Designing a nanobody against a DUF1653 domain-containing protein

The target is a DUF1653 domain-containing protein, or possibly one domain of it: MKRHEIEPGIYRHFKGNEYEVLGVAHHSETEEPFVVYRALYGDYGLWVRPLEMFCEKVDKNTYPDAEQEYRFERIRA

Its site spans strands, loops and a little helix, mixing aromatic and charged side chains. The binder starts as this nanobody: QVQLQESGGGLVQPGGSLRLSCAASGFTLNNYVMNWVRQAPGEGREWVSSISNRGGITYYADSVKGRFTIARDNVKNTLYLLMDSLKSDDTAVYYCARDPPGGHDDPFGFSSWGQGTQVTVSS

In silico complex, binder last:
Amino acid sequence: MKRHEIEPGIYRHFKGNEYEVLGVAHHSETEEPFVVYRALYGDYGLWVRPLEMFCEKVDKNTYPDAEQEYRFERIRA
Amino acid sequence: QVQLQESGGGLVQPGGSLRLSCAASGFTLNNYVMNWVRQAPGEGREWVSSISNRGGITYYADSVKGRFTIARDNVKNTLYLLMDSLKSDDTAVYYCARDPPGGHDDPFGFSSWGQGTQVTVSS
């Protein structure tokens, strides 16, 4: 999957938390794309992250033991 | 509301050990990624360690790997940093910090911080 193509589904952040990605929304004035997702823990809040930032790789200099290549990886539909 | 209170710092000789504690109130530790960060005099902050909200994944900075252990006690709602083989370079104020629930990557962009506890390693 290309890194700018975001499929809805369940994603795991490399620190272990899971999120439901709902899709990509756009800022109404700037048209900047944001991934919209719900935390599957705590109070199940909604979050947004800029699309390019959501698609970034794990910084392996800081987290050399991280198993994931990308900060968020889709683990199921 | 959300409060973090560090304790357990002090003066210790090189090669010694300390256990830092971070008591949490206003939230359940087990639901969040938790972190230790330190700041030596005249220096910027240095990330030390993280523990996942599900308790199975830990991360350490290379500078402390093999010497420090992050742990939590969910019954006491307390985070720990067990420090062994302490060196003078470990002298710093140690902070515990909570990740925001939105999946944070920045080692210093935490939603809540404690007030810190001083660790001094000196002969």

Numbering is sequential along each chain, without an antibody scheme. All structures and outcomes here are computed and would need confirming by experiment. Each trial mutates the baseline, the best design so far.

What would you expect from arginine in place of the binder's Gly102, in CDR3? Essentially no change in predicted binding. Arginine keeps the backbone hydrogen bond to target Tyr37 and rests against target Trp47, but binder Gly103 loses its bond to target Arg49. Gain and loss may cancel, and glycine stays.

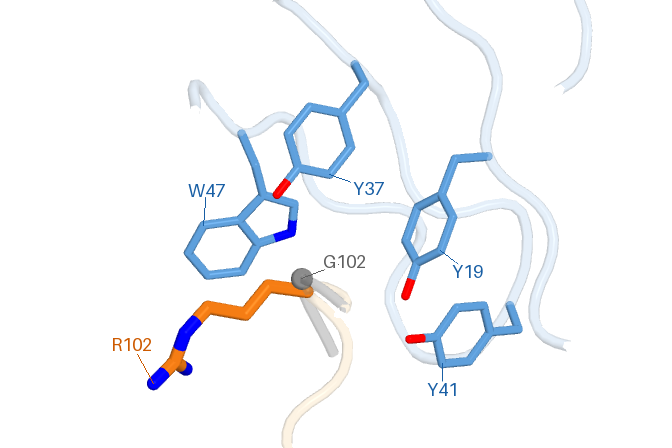
Arginine (orange) in place of Gly102 (gray), with target Tyr37 and Trp47 (blue). Each close-up shows one of several predicted models, with close polar atoms joined by dashes; a bond that most other predictions lack is treated as absent in the text.

Would phenylalanine in place of Asn35, in CDR1, be worth keeping? No, predicted binding declines. Asparagine only grazes target Lys15. The ring may be too bulky here, but the variant cannot be placed reliably, so the cause is uncertain.

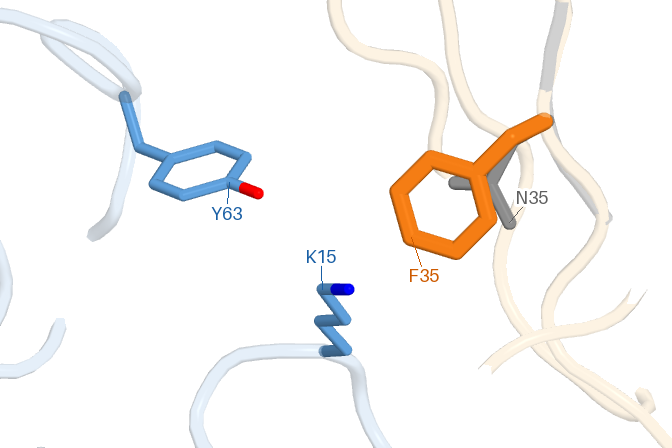
Phenylalanine in place of Asn35, laid onto the earlier pose, with target Lys15 and Tyr63.

Is a CDR2 with tyrosine in place of Ser52, histidine in place of Asn53 and glutamine in place of Ile57 an improvement or a regression? A predicted regression. Originally, Asn53 hydrogen-bonds to target Asn17, while the other two brush target Lys15 and Gly16. The new arrangement is uncertain, and no single mutation can be blamed.

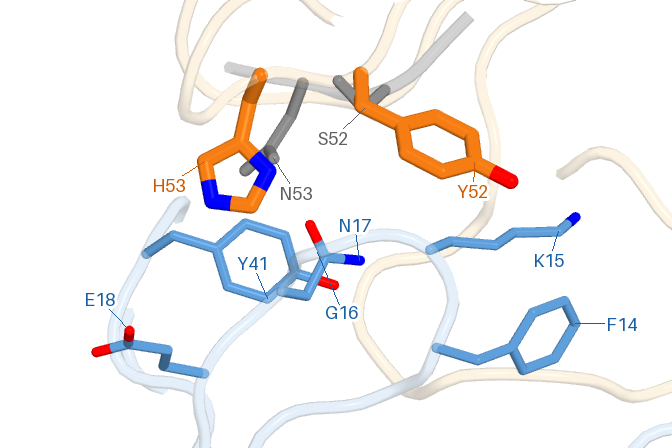
Tyrosine and histidine in place of Ser52 and Asn53, with target Lys15, Gly16 and Asn17.

Glutamine in place of His104, in CDR3: good idea or bad? Good: predicted affinity rises greatly, and this becomes the baseline. Histidine bonds to target Lys15 through the backbone. Glutamine reaches that lysine with its side chain and adds backbone hydrogen bonds to target His13 and Arg71. Its flexible amide probably suits this polar patch, although neighbouring binder residues give up some bonds.

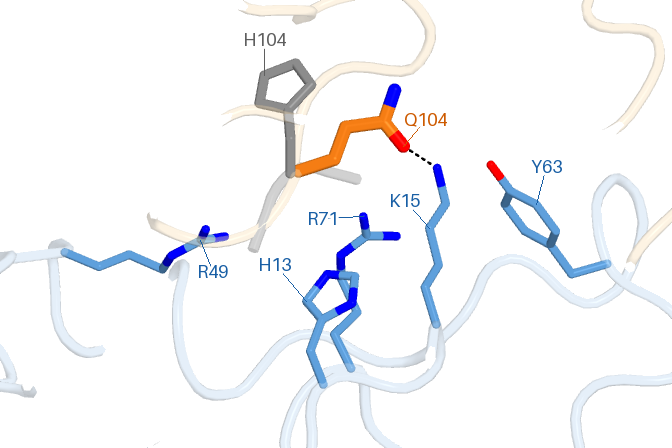
Glutamine in place of His104, with target His13, Lys15 and Arg71.

What would you anticipate from glutamate in place of binder Gly102? A steep decline in predicted binding. Glycine now makes backbone hydrogen bonds to target Tyr37 and Arg49. Glutamate might disturb that close approach, but there is no dependable structure to show how.

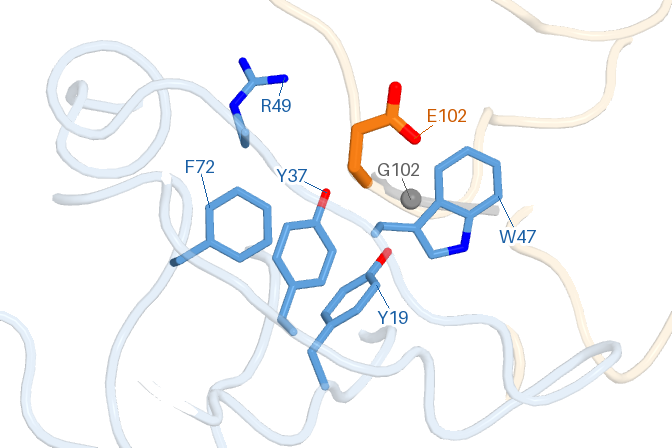
Glutamate in place of Gly102, with target Tyr37, Trp47 and Arg49.

Would aspartate in place of Asn31, in CDR1, be worth adopting? Yes, predicted binding improves, and it is carried forward. Asparagine skims target Tyr41, and aspartate skims both Tyr41 and Gly42. Such faint contacts do not explain the gain.

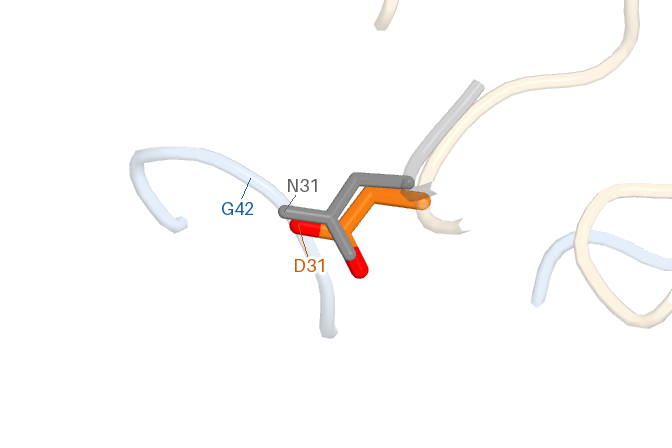
Aspartate in place of Asn31, with target Gly42.

Is tryptophan in place of binder Asn53 a step forward or back? A step back in predicted binding. Asparagine lightly touches target Lys15, Gly16 and Asn17. The large ring presses against the latter two, but binder Tyr59 loses its packing against target Phe14 and Lys15, possibly a poor trade.

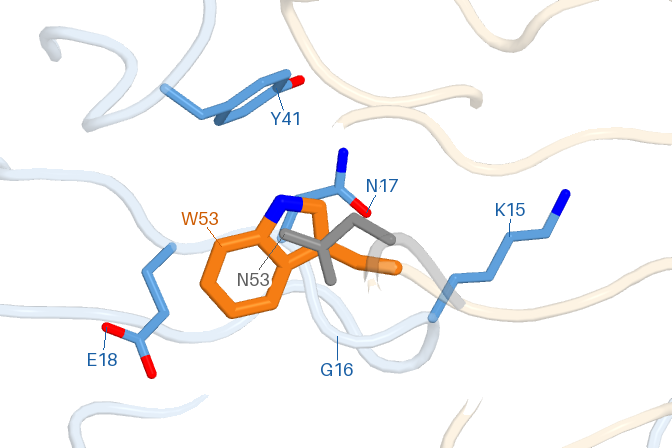
Tryptophan in place of Asn53, with target Lys15, Gly16 and Asn17.

Glutamine in place of binder Gly102: good move or bad? Bad: predicted binding drops sharply. The backbone bonds to target Tyr37 and Arg49 give way to an uncertain arrangement. Since glutamine is neutral, charge alone is unlikely to explain glutamate's result.

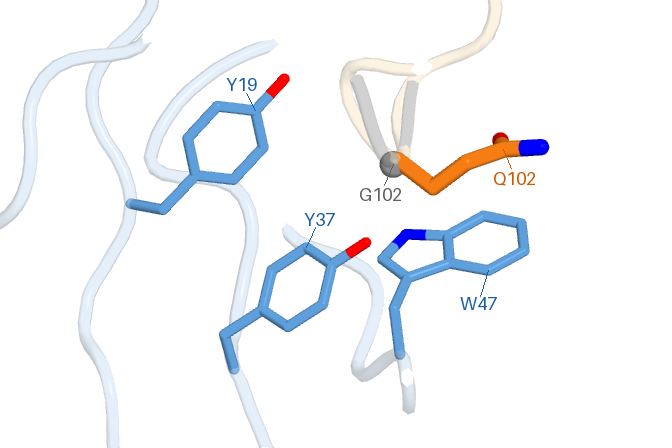
Glutamine in place of Gly102, with target Tyr19, Tyr37 and Trp47.

If you tried phenylalanine in place of Tyr59, in CDR2, what would happen? Predicted binding hardly moves, and tyrosine stays. Removing the hydroxyl removes a hydrogen bond to the backbone of target Phe14, but the ring still lies against target Phe14, Lys15, Tyr63 and Ala66. The packing appears to matter more.

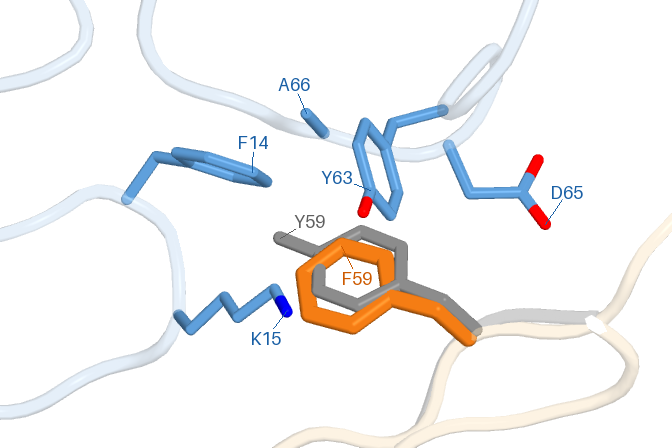
Phenylalanine in place of Tyr59, with target Phe14, Lys15, Tyr63 and Ala66.

Would glycine in place of Asn30, in CDR1, be worth keeping? Yes, predicted binding improves, and it joins the baseline. Neither residue has a lasting contact with the target, but binder Asp31 now settles against target Gly42. Glycine's backbone freedom may let its neighbour move closer.

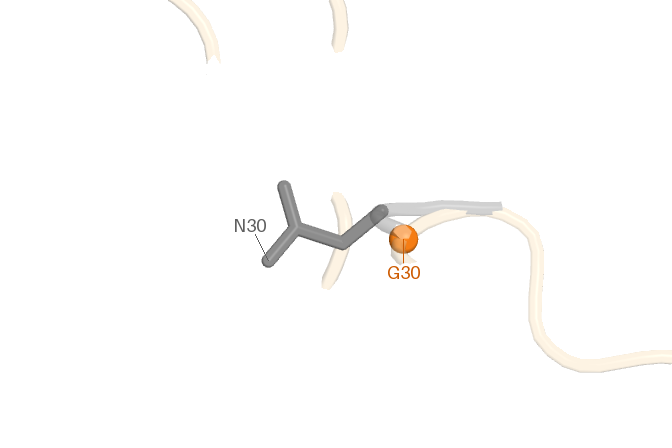
Glycine in place of Asn30, with no target residue close enough to draw.

Is arginine in place of Gly56, in CDR2, an improvement or a regression? A predicted improvement, which is kept. Neither residue touches the target consistently, so the contacts offer no explanation.

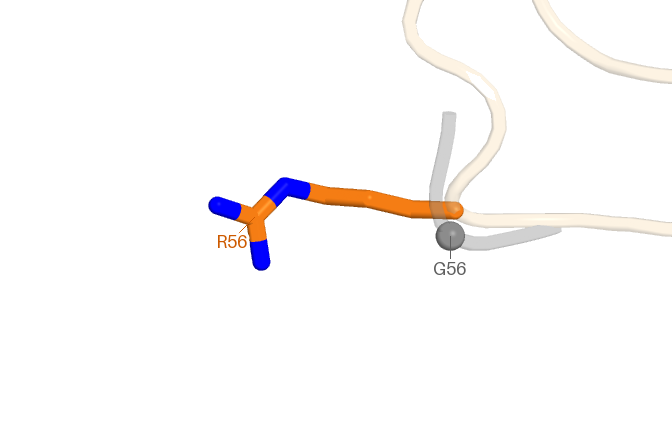
Arginine in place of Gly56, with no target residue close enough to draw.

Phenylalanine in place of binder Leu29, tryptophan in place of Asn53 and threonine in place of Gln104: good idea or bad? Neither: predicted binding holds steady, and the baseline stands. Position 29, in CDR1, stays out of steady contact. Where asparagine only brushes target Asn17, tryptophan leans on it and hydrogen-bonds to the backbone of target Gly16. Threonine trades glutamine's bonds for a backbone bond to target Lys15. Binder Asp31 meanwhile engages target Tyr41 and Gly42 more closely, so gains may offset losses.

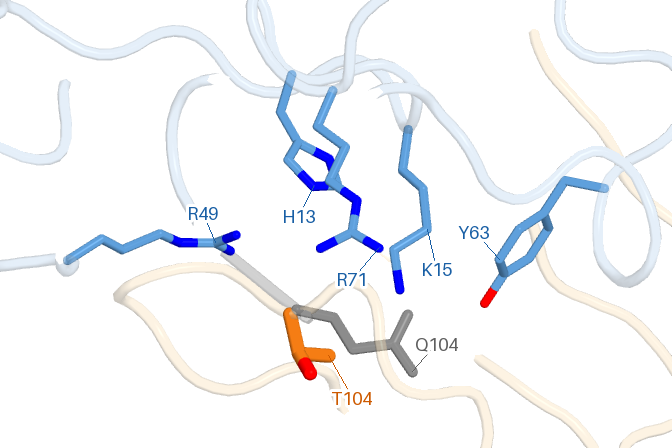
Threonine in place of Gln104, with target His13, Lys15 and Arg71.

What would you expect from phenylalanine in place of binder Gly102? A decline in predicted binding. The backbone bonds to target Tyr37 and Arg49 survive, and the ring meets target Trp47. Nearby contacts rearrange, however: binder Pro101 and Gln104 swap their backbone bonds to target Tyr19 and His13 for others, and binder Asn35 lets go of target Lys15. That shift may outweigh the added packing.

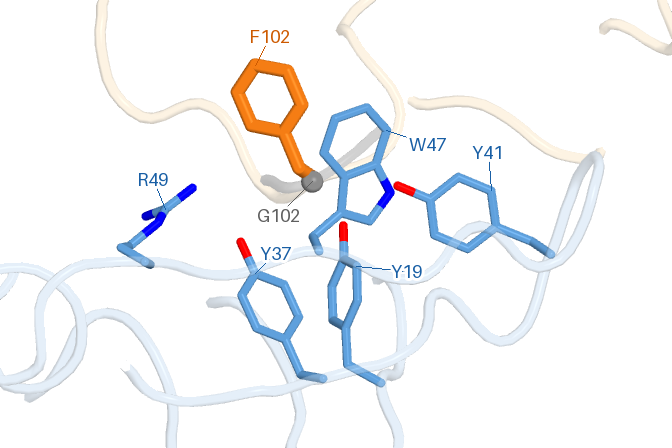
Phenylalanine in place of Gly102, with target Tyr37, Trp47 and Arg49.

Would phenylalanine in place of binder Leu29, threonine in place of Gln104 and leucine in place of Phe108 be worth adopting together? Yes, predicted binding improves, and all three are kept. Positions 29 and 108 lack stable target contacts before and after. Threonine again trades glutamine's bonds for a backbone bond to target Lys15, while binder Asp31 gains contacts with target Tyr41 and Gly42, and binder Asp105 bonds to target His13. These shifts also occur in the combination containing tryptophan, so they do not explain the gain alone, and no mutation earns sole credit.

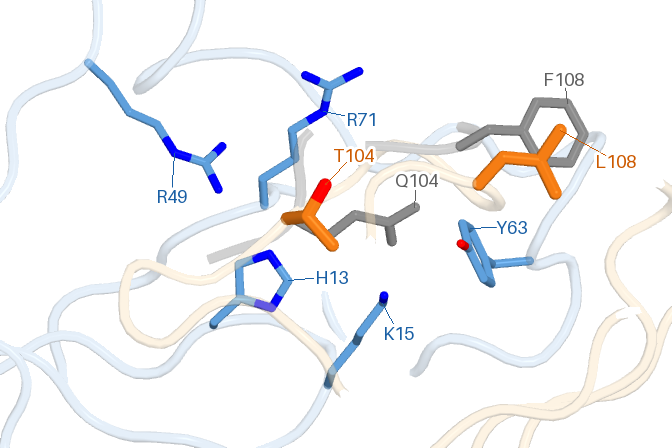
Threonine and leucine in place of Gln104 and Phe108, with target His13, Lys15 and Arg71.

Is leucine in place of Asp105, in CDR3, better or worse than the baseline? It is predicted to be worse. Aspartate forms salt bridges with target Arg49 and Arg71 and a hydrogen bond with target His13. Leucine merely rests against target Arg49 and Met53, and its nonpolar side chain probably cannot repay the lost bonds.

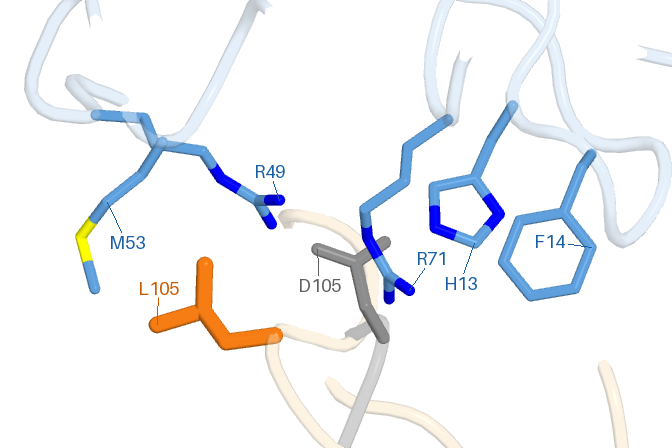
Leucine in place of Asp105, with target Arg49, Met53 and Arg71.

Tyrosine in place of binder Asp105: good idea or bad? Neither, really: predicted binding is on par, and aspartate stays. The salt bridges go, but tyrosine packs against target Met53, Glu56 and Arg71, hydrogen-bonds to Glu56 and makes a backbone bond to Arg71. A ring with a polar tip seems to compensate where leucine cannot.

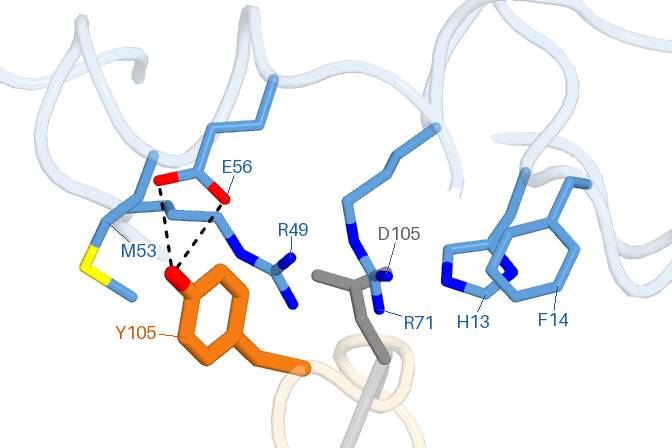
Tyrosine in place of Asp105, with target Met53, Glu56 and Arg71.

What would you anticipate from glutamate in place of Phe110, in CDR3? Weaker predicted binding. Phenylalanine just reaches target Lys15, and glutamate holds no contact. So small a loss leaves the decline largely unexplained.

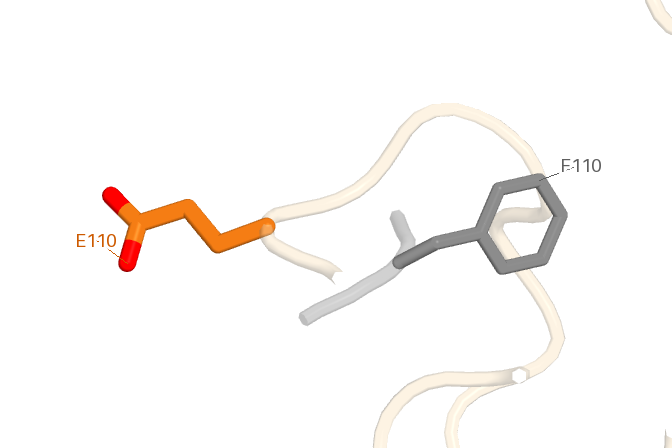
Glutamate in place of Phe110, with the old binder laid onto the new pose and no target residue close enough to draw.

Would tryptophan in place of Pro100, in CDR3, be worth keeping? No, predicted binding falls steeply. Proline only grazes target Tyr41, whereas tryptophan lies against target Trp47. Despite other added contacts, binder Asp105 loses its hold on target His13 and Phe14. Proline's rigidity may help set the loop's shape.

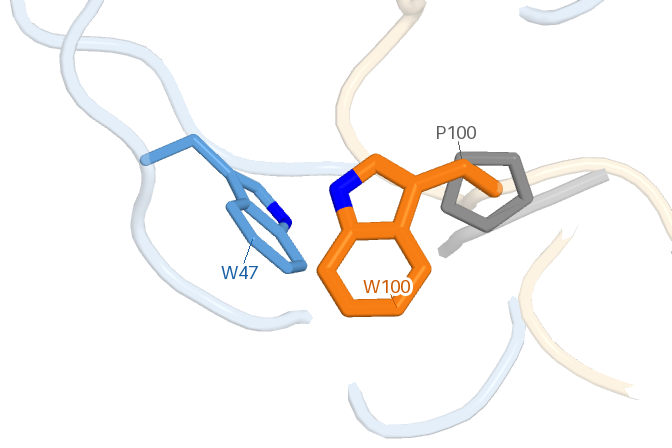
Tryptophan in place of Pro100, with target Trp47.

The best design carries Phe29, Gly30, Asp31, Arg56, Thr104 and Leu108. Its interface is modelled with confidence, and it is predicted to bind far better than the start: QVQLQESGGGLVQPGGSLRLSCAASGFTFGDYVMNWVRQAPGEGREWVSSISNRGRITYYADSVKGRFTIARDNVKNTLYLLMDSLKSDDTAVYYCARDPPGGTDDPLGFSSWGQGTQVTVSS

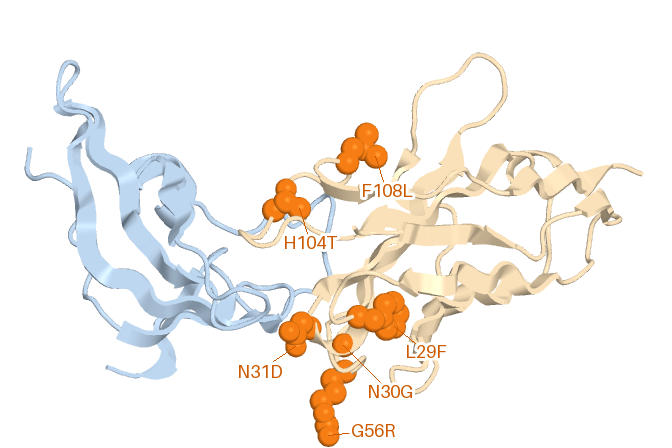
The final complex, with the target pale blue, the binder pale orange and side chains that differ from the start as orange spheres.

The predictions favor a CDR3 that grips through backbone hydrogen bonds, from Pro101, Gly102 and Thr104 to target Tyr41, Tyr37 and Lys15. They prefer proline at binder position 100, glutamine over histidine at 104, and threonine there as part of a combination. Position 105 suits aspartate facing target Arg49 and Arg71, or a tyrosine that finds other partners.

Around that loop, they favor an aromatic ring at binder position 59, aspartate at 31 beside a flexible glycine, and, for unclear reasons, arginine at 56. Binder Asp99 and Lys65 form modelled salt bridges with target Lys15 and Asp65, though no trial tests them.

The binder mutations they discourage most are glutamate or glutamine at 102 and tryptophan at 100. Phenylalanine at 35 or 102, tryptophan alone at 53, the triple CDR2 mutation, leucine at 105 and glutamate at 110 also cost predicted binding. Arginine at 102 is tolerated in the starting design, so size alone is no guide, but added packing seems to bring little when it unsettles contacts already in place.